A tryptophan on one of the target's helices sits in the middle of this site, next to an exposed strand lined with charged side chains. The target is a MaoC-like domain-containing protein from Actinomycetes, and the binder is a 69-residue minibinder. All structures and outcomes here come from computational prediction, with nothing measured at the bench.

The target sequence is: MTYAAAPGASTRTPEFEVNAPVPPFVRPAGLEAWNRYAAVNDEFVGIHMDDEAGQAAGYPGAIGMGNLVWGWLHCMVEDWLGDRGRLEHLECRFRVPALKGDEITCGGVVSGREVRADGTTVLELDLWAEKQTGERLTSAKGRVELSG

The starting binder is: MNQAEFEAWAERFAAFFARLAPEPAAVEFEQDEDGFNTVSLQRLEGVDGPDVEVTRRPGYVLITFYRPR

A model of the two together, with the target as the first chain:
């Protein structure tokens, strides 16, 4: 007797329930990370590489890239999902930049769960990146489609 | 950031995304009413079109990768 046809028989994993946390994803901010990103992406912009340029732009010194934080949030979600789902939508709002020496913690929580008409389970995610001080650099929202 | 800088940033970000996720997608870049930059990626399914399409207007860039290979 197969279980496949029973309503509600689809397995509900505790880590995909509303209010379940996404495992944290931590990265150091600094010139090494930023220079590596710049070389890979041909993005050599003074405010990311030079303290005087950052100061002229009104920051305490050189600042990190928003794109890099996007990538970290994307990696966090993909690592969490593995082969159990895929990211359908990711929206980031960049509030403040990272500075040299910051430790950036990406985190998230399942903020919604629904089943589409075709039976696909979709999760809504609230995501963020914070400095070691607790200051939020980035607020984000994601949507994940779970695999059957 | 002025419009030219915003567009250059959006194009660099889009190039970064294309290397990261080779699936069809629309990537929207917007300055919100508070002046913060927002980036929104939406995965696409079953969409026909050119390889890449770009729409620009003040404070806004949309880059659509129909065939991001």
């Amino acid at each position: 007797m197969t279980y496949a046809a029973a309503p509600g028989a689809s397995t509900r994993t505790p880590e995909f329930e509303v209010n379940a946390p996404v495992p944290p994803f931590v990265r150091p901010a600094g010139l090494e990370a930023w220079n590596r990103y710049a070389a890979v992406n041909d993005e050599f912009v003074g405010i990311h590489m030079d303290d005087e340029a950052g100061q002229a732009a009104g920051y305490p010194g050189a600042i990190g890239m928003g794109n890099l934080v996007w990538g970290w949030l994307h990696c966090m979600v993909e690592d969490w999902l593995g082969d159990r789902g895929r990211l359908e939508h990711l929206e980031c709002r960049f509030r403040v930049p990272a500075l040299k020496g910051d430790e950036i913690t990406c985190g998230g929580v399942v903020s919604g769960r629904e089943v589409r008409a075709d039976g696909t389970t979709v999760l809504e995610l609230d995501l963020w990146a914070e400095k070691q001080t607790g200051e939020r650099l980035t607020s984000a929202k994601g949507r994940v489609e779970l695999s059957g | 950031m002025n419009q030219a800088e915003f567009e250059a940033w959006a194009e660099r970000f889009a190039a970064f995304f294309a290397r990261l996720a080779p699936e069809p997608a629309a990537v929207e870049f917007e300055q919100d009413e508070d002046g913060f930059n927002t980036v929104s990626l939406q995965r696409l399914e079953g969409v026909d079109g050119p390889d890449v399409e770009v729409t620009r207007r003040p404070g806004y860039v949309l880059i659509t990768f129909y065939r991001p290979r």

That tryptophan is Trp70. The binder's second strand pairs with the target backbone from Glu88 to Phe94, while its first helix lies against target Tyr37, Asn67 and Trp70. Each variant is built on the best design so far, which I call the parent sequence, and mutations always refer to the binder.

We begin with L41W, on the pairing strand, where the leucine rests on target Trp70 and makes backbone hydrogen bonds to His89 and Leu90. Grafting it onto the parent sequence improves the predicted grip on the target. The tryptophan keeps those contacts and also reaches target Leu87 and Glu88, so its broad ring probably covers surface that leucine leaves open. L41W is carried forward.

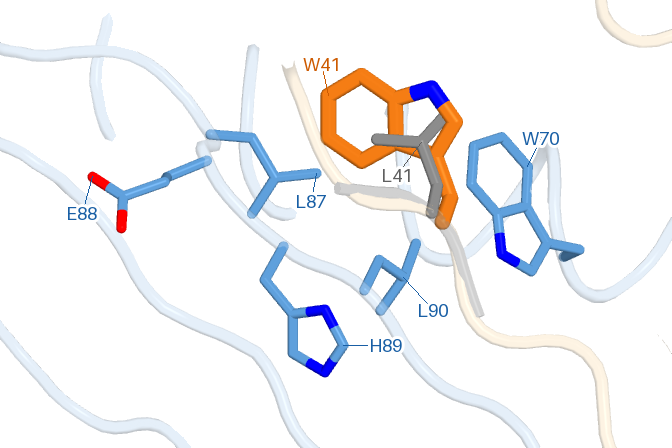
L41W is shown with target Trp70 and Leu87 through Leu90, the old side chain in gray, the new one in orange and the target's residues in blue. These views use one predicted model apiece and draw its polar contacts as dashes; the description keeps to bonds found in a majority of the models.

F36D replaces a phenylalanine that lies against target Arg93 and Arg95 at the start of the same strand. Introducing it lowers the predicted affinity, and the parent sequence stays. The aspartate forms salt bridges with both arginines, but packing against Arg95 goes, as does that of binder Arg12 against target Glu43. In this setting, the new charge pairs apparently do not repay the lost packing.

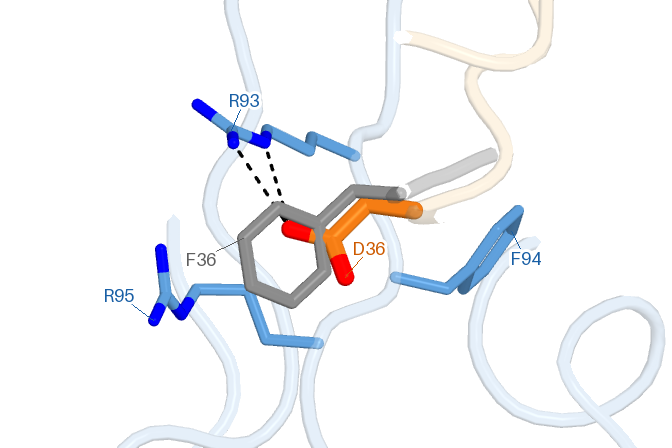
F36D is shown beside target Arg93, Phe94 and Arg95.

The next variant combines A21Y, at a loop alanine with no steady target contact, with F36D, again removing the ring from the two arginines. The binder bearing both is predicted to outperform the parent sequence by a wide margin. Its Tyr21 hydrogen-bonds to target Trp70 and His74 and leans on the histidine, while its Asp36 now has packing and salt bridges with both arginines. Since F36D alone hurts, the tyrosine probably supplies the gain by anchoring the loop, though the two may cooperate. Both are kept.

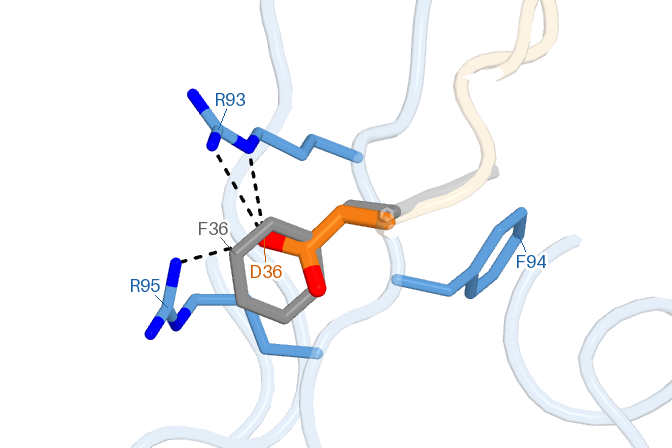
The F36D mutation of this pair is shown with target Arg93, Phe94 and Arg95.

Q42Y and R43N alter the far end of the strand. Binder Gln42 hydrogen-bonds to target His89 and the Glu88 backbone, while binder Arg43 lies along Arg86 and Glu88, bonds to the backbone of Leu87 and Glu88, and forms a salt bridge with Glu145. Grafting the pair onto the parent sequence greatly loosens the modelled grip. No reliable pose emerges; loss of that polar network is a plausible cause, but neither mutation can be singled out.

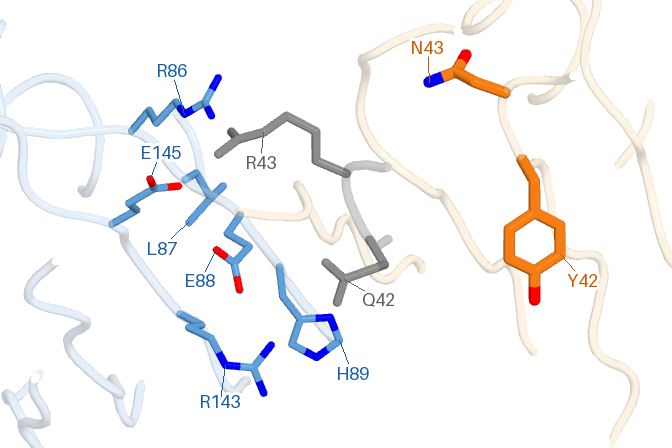
Q42Y and R43N are laid onto the parent's pose, with target Arg86 through His89, Arg143 and Glu145.

S40L and W41H change a serine that touches target Glu91 and the tryptophan that spans target Trp70 and Leu87 through His89. Introducing them sharply decreases the predicted affinity. The binder cannot be placed with confidence. A smaller, more polar ring may cover this patch poorly, or leucine may crowd the serine's position.

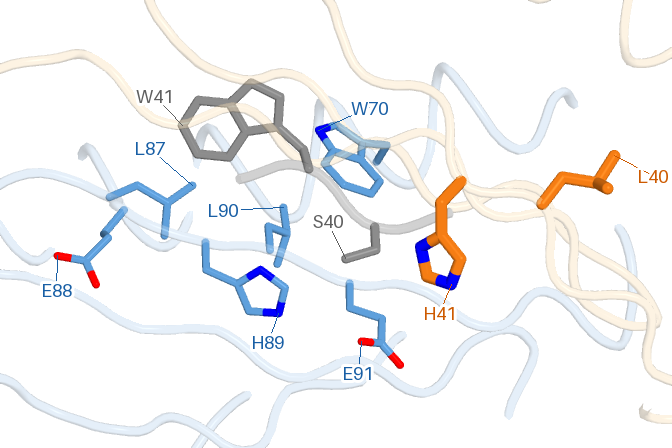
S40L and W41H are laid onto the parent's pose, with target Trp70 and Leu87 through Glu91.

S40D changes only that serine beside target Glu91. The binder bearing it falls far below the parent sequence in the prediction. Again there is no dependable pose to inspect. Repulsion from the glutamate could contribute, although the position may simply need a small, neutral side chain.

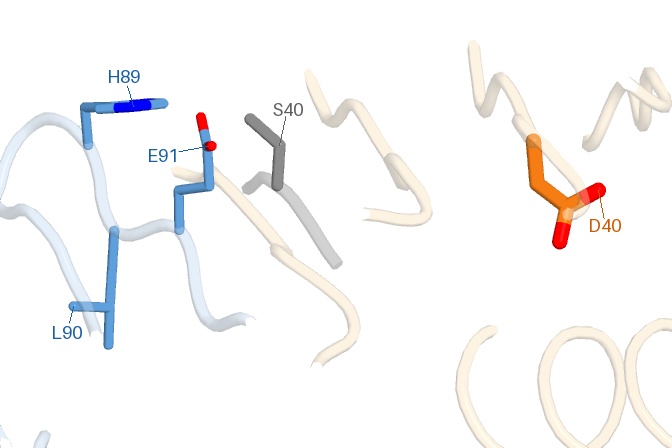
S40D is laid onto the parent's pose, beside target His89, Leu90 and Glu91.

E45H lies in the loop after the strand, where the glutamate pairs with target Arg86 but also sits near the like charge of Glu145. Grafting it onto the parent sequence loosens the predicted grip. The histidine finds no lasting contact, which suggests that the salt bridge is worth more than relief from the nearby repulsion.

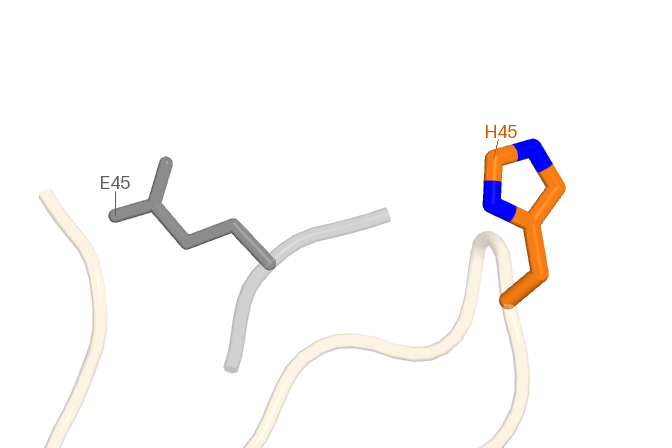
E45H is shown with the old binder laid onto the new pose and no target residue near enough to draw.

F17L trims a helix phenylalanine resting on target Trp70, and its companion S40R lengthens the serine next to target Glu91. Introducing both greatly reduces the computed affinity. The binder adopts a different pose, in which its Leu17 still meets Trp70 but its Arg40 has no steady partner. The arginine may be too bulky here, though this pair alone cannot assign the blame.

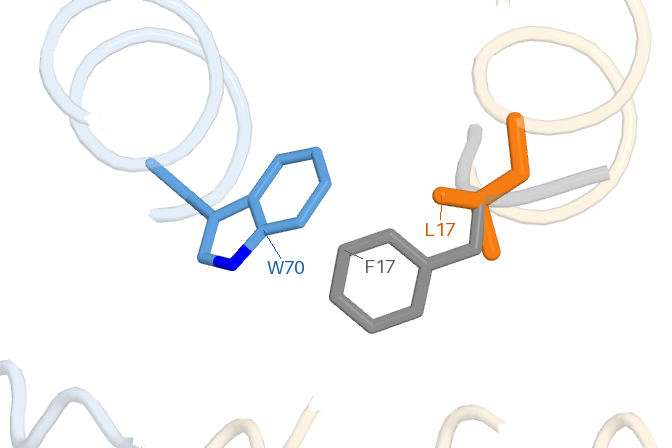
F17L is shown against target Trp70.

W41V and R43T put short, branched residues in place of the tryptophan on target Trp70 and the arginine that reaches target Glu145. The binder bearing them is predicted to do far worse than the parent sequence. Its pose changes, and neither new residue holds on to the target. Both types generally suit strands, so the loss probably reflects their shorter reach and missing contacts.

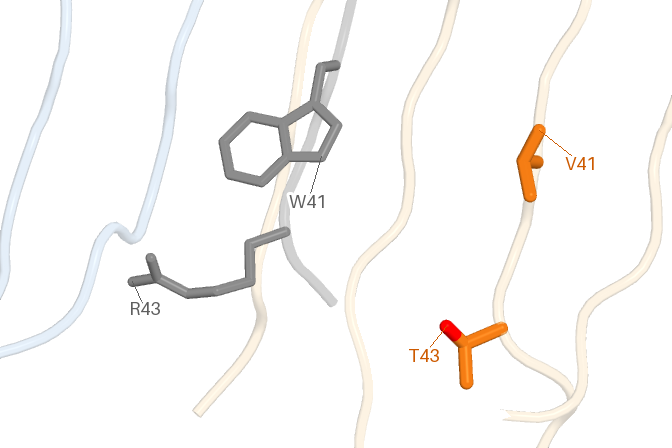
W41V and R43T are shown with the old binder laid onto the new pose and no target residue close enough to draw.

Y21V and D36Y replace the tyrosine bonded to target Trp70 and His74 and the aspartate paired with target Arg93 and Arg95. Grafting them onto the parent sequence weakens the predicted grip severely. Binder Val21 makes no steady contact, and Tyr36 lies on the arginines without salt bridges. Other contacts shift, including a new hydrogen bond from binder Trp41 to target His74. Since an aromatic residue served at position 36 earlier, I suspect mainly the lost loop anchor.

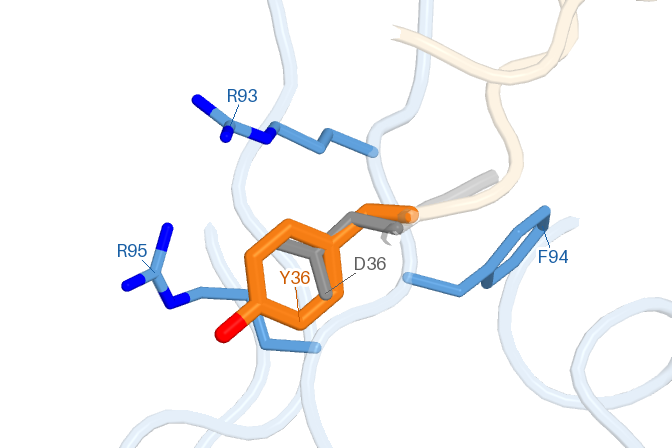
D36Y is shown with target Arg93, Phe94 and Arg95.

F16Y adds a hydroxyl to a helix ring nestled against target Tyr37, Asn67 and Trp70, while R43G removes the side chain that pairs with target Glu145. Introducing the two cuts the expected affinity steeply, and no trustworthy pose results. The hydroxyl may be costly to bury, or glycine may slacken the strand as well as forfeit the arginine's contacts.

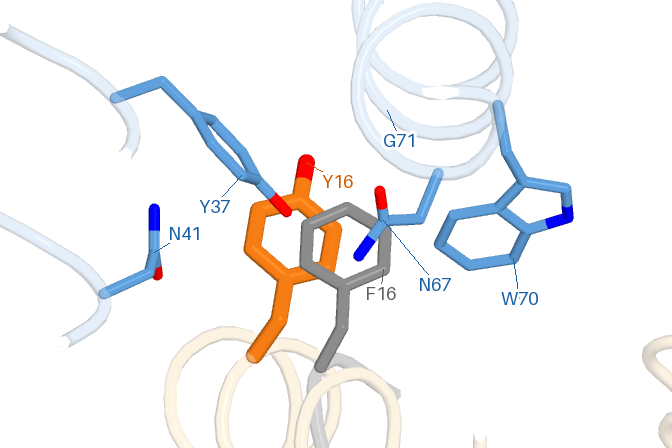
F16Y is shown among target Tyr37, Asn41, Asn67, Trp70 and Gly71.

W41Y puts a smaller aromatic where tryptophan covers target Trp70 and Leu87 through His89. The binder bearing it underperforms the parent sequence in the prediction. Tyrosine preserves the backbone bonds and most of the packing but misses target Glu88, and binder Gln42 loses its bond to that residue's backbone. Although binder Tyr21 picks up target Leu87, the larger indole seems to fill this site better.

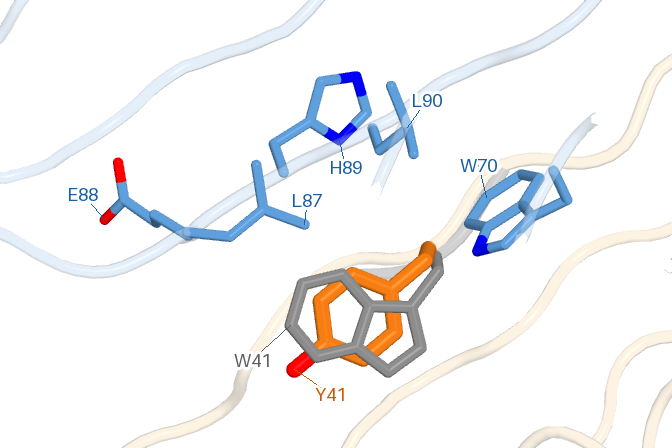
W41Y is shown with target Trp70 and Leu87 through Leu90.

D36W and R43E act at opposite ends of the strand, on the aspartate paired with target Arg93 and Arg95 and the arginine paired with target Glu145. Grafting them onto the parent sequence loosens the modelled grip. Binder Trp36 settles on target Phe94 and Arg95, and binder Glu43 pairs with target Arg86 but sits near the negative Glu88. The binder's Asp34 and Glu45 also lose their salt bridges, so poorer charge matching overall is a likely cause.

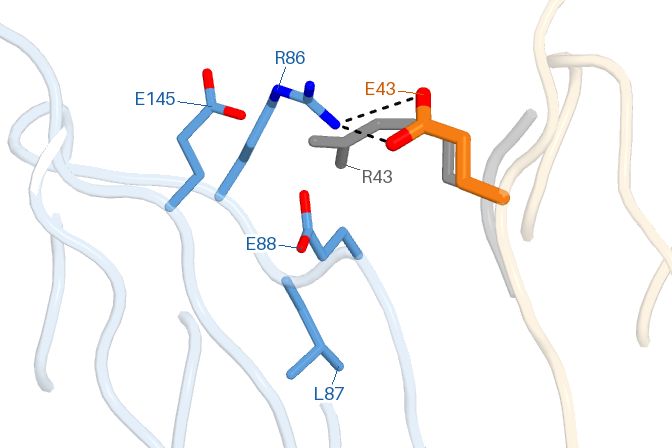
R43E is shown with target Arg86, Leu87, Glu88 and Glu145.

F17L now comes with T38N; the phenylalanine touches target Trp70, and the strand threonine touches target Glu91. Introducing this pair increases the predicted affinity. Binder Leu17 stays on Trp70, Asn38 lies against target Arg93, and Ser40 eases away from Glu91. These contacts do not clearly explain the gain or say which mutation earns it, but the result does point to S40R as the trouble in the earlier pairing. Both mutations join the parent sequence.

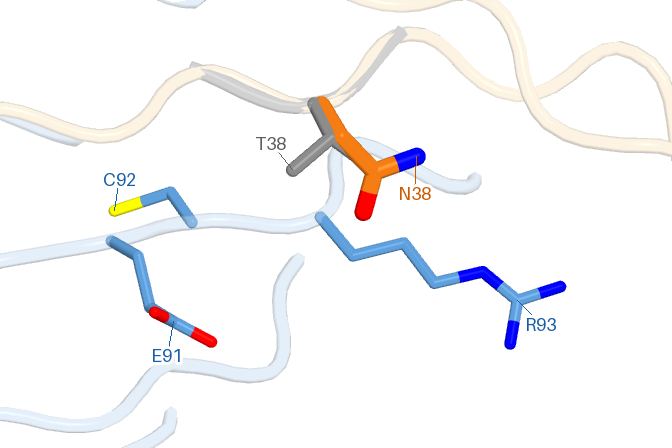
T38N is shown beside target Glu91, Cys92 and Arg93.

W9M changes a helix tryptophan that only grazes target Asn67, and V39R changes a strand valine that sits against target Trp70 and Phe94 and pairs with the Cys92 backbone. The binder bearing both is predicted to fall far short of the parent sequence. It has no reliable pose. Forcing a long, charged side chain between aromatic rings seems the likelier problem.

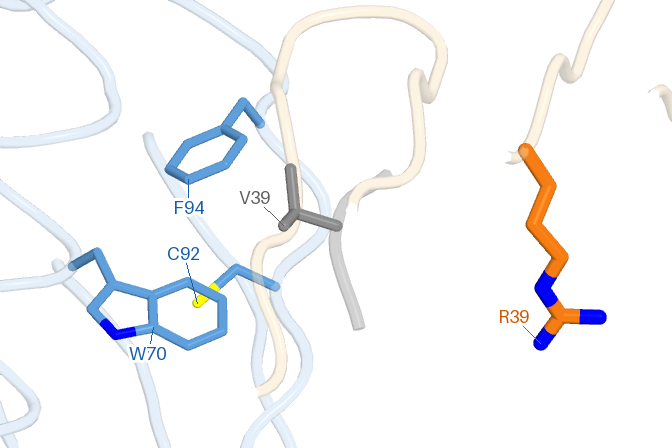
V39R is laid onto the parent's pose, with target Trp70, Cys92 and Phe94.

W9L alters just the tryptophan that brushes target Asn67. Grafting it onto the parent sequence leaves the predicted grip essentially unchanged, and it is not carried forward. Leucine makes no steady contact, so the position appears to contribute little, which strengthens the suspicion against V39R.

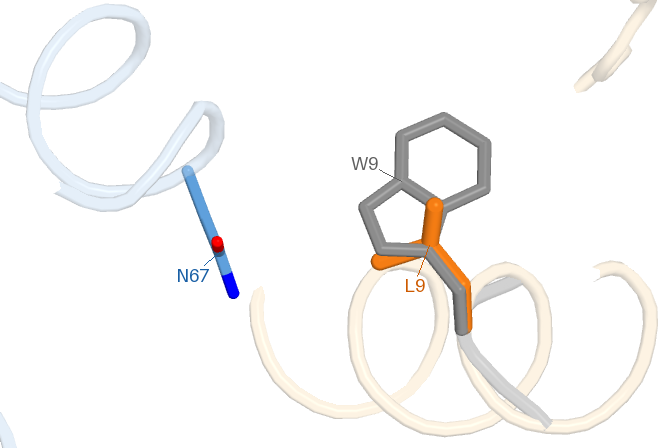
W9L is shown near target Asn67.

F13Q replaces a helix phenylalanine lodged among target Gly66, Asn67, Trp70 and Phe94. Introducing it decreases the computed affinity. Glutamine touches and hydrogen-bonds to Asn67 but gives up the rest, while binder Phe16 and Tyr21 gain contacts with target Asn41 and Leu87, respectively. These additions apparently cannot replace a ring packed against the target's aromatics.

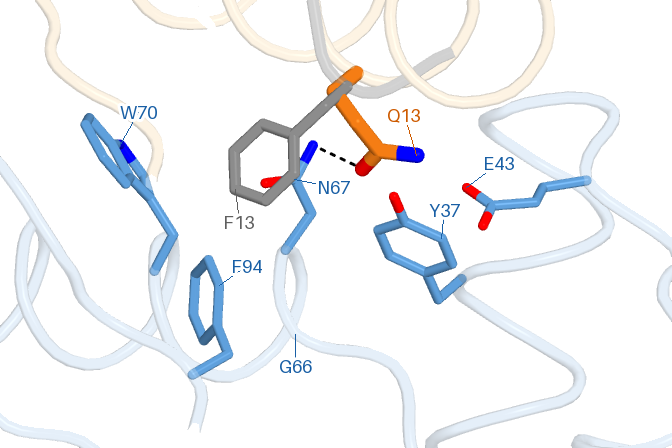
F13Q is shown among target Tyr37, Glu43, Gly66, Asn67, Trp70 and Phe94.

L20R and S40R place arginines at a helix leucine resting on target His74 and at the serine, which now only skims target His89, Leu90 and Glu91. The binder bearing them greatly underperforms the parent sequence in the prediction. It docks differently, with its Arg20 paired to target Glu78 and its Arg40 without a steady partner. Every variant that enlarges Ser40 fares badly, which suggests a need for a small residue, although L20R may share the blame.

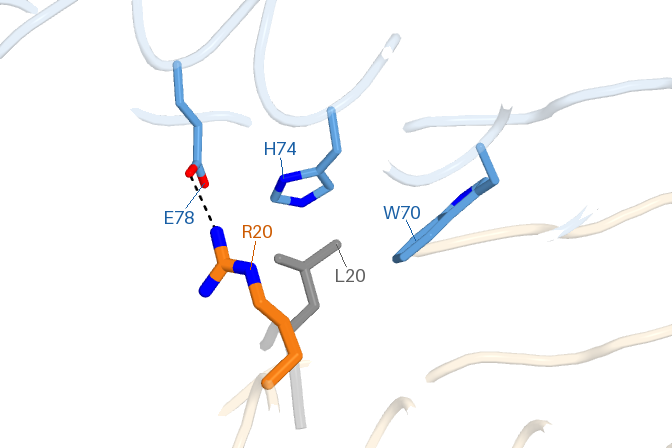
L20R is shown with target Trp70, His74 and Glu78.

The best design overall carries F17L, A21Y, F36D, T38N and L41W, and it is predicted to bind far better than the start, with a confidently modelled interface.

Its sequence is: MNQAEFEAWAERFAAFLARLYPEPAAVEFEQDEDGDNNVSWQRLEGVDGPDVEVTRRPGYVLITFYRPR

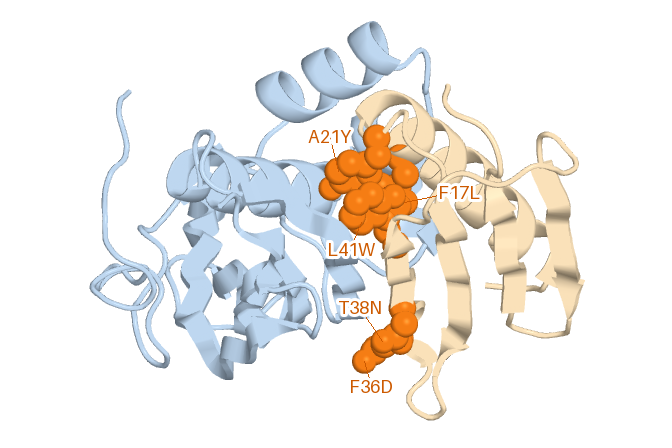
The whole final complex is shown with the target in pale blue, the binder in pale orange and the side chains that differ from the start as orange spheres.

For this target, the predictions favor a binder that pairs a strand with target Glu88 through Phe94 and surrounds Trp70 with nonpolar side chains. On the binder's strand, that means a compact valine at 39 and a broad ring at 41, where tryptophan beats leucine and tyrosine. The helix contributes phenylalanines at 13 and 16 and leucines at 17 and 20, while position 9 seems to matter little. A loop tyrosine at 21, hydrogen-bonded to target Trp70 and His74, appears especially valuable.

Around this core, the predictions favor matched polar groups: binder aspartates at 32, 34 and 36 facing target Arg93, and binder Gln42 and Arg43 reaching target His89 and Glu145. The support for binder Asp36 comes only alongside Tyr21, and Leu17 and Asn38 are supported only as a pair. Binder Glu45 is best kept too, although its salt bridge is not a steady feature of the final model. The changes to avoid are enlarging or charging Ser40, putting polar or charged residues at 13 or 39, shrinking the rings at 21 or 41, and shortening Arg43 or reversing its charge, bearing in mind that the evidence at 21, 39 and 43 comes from paired mutations.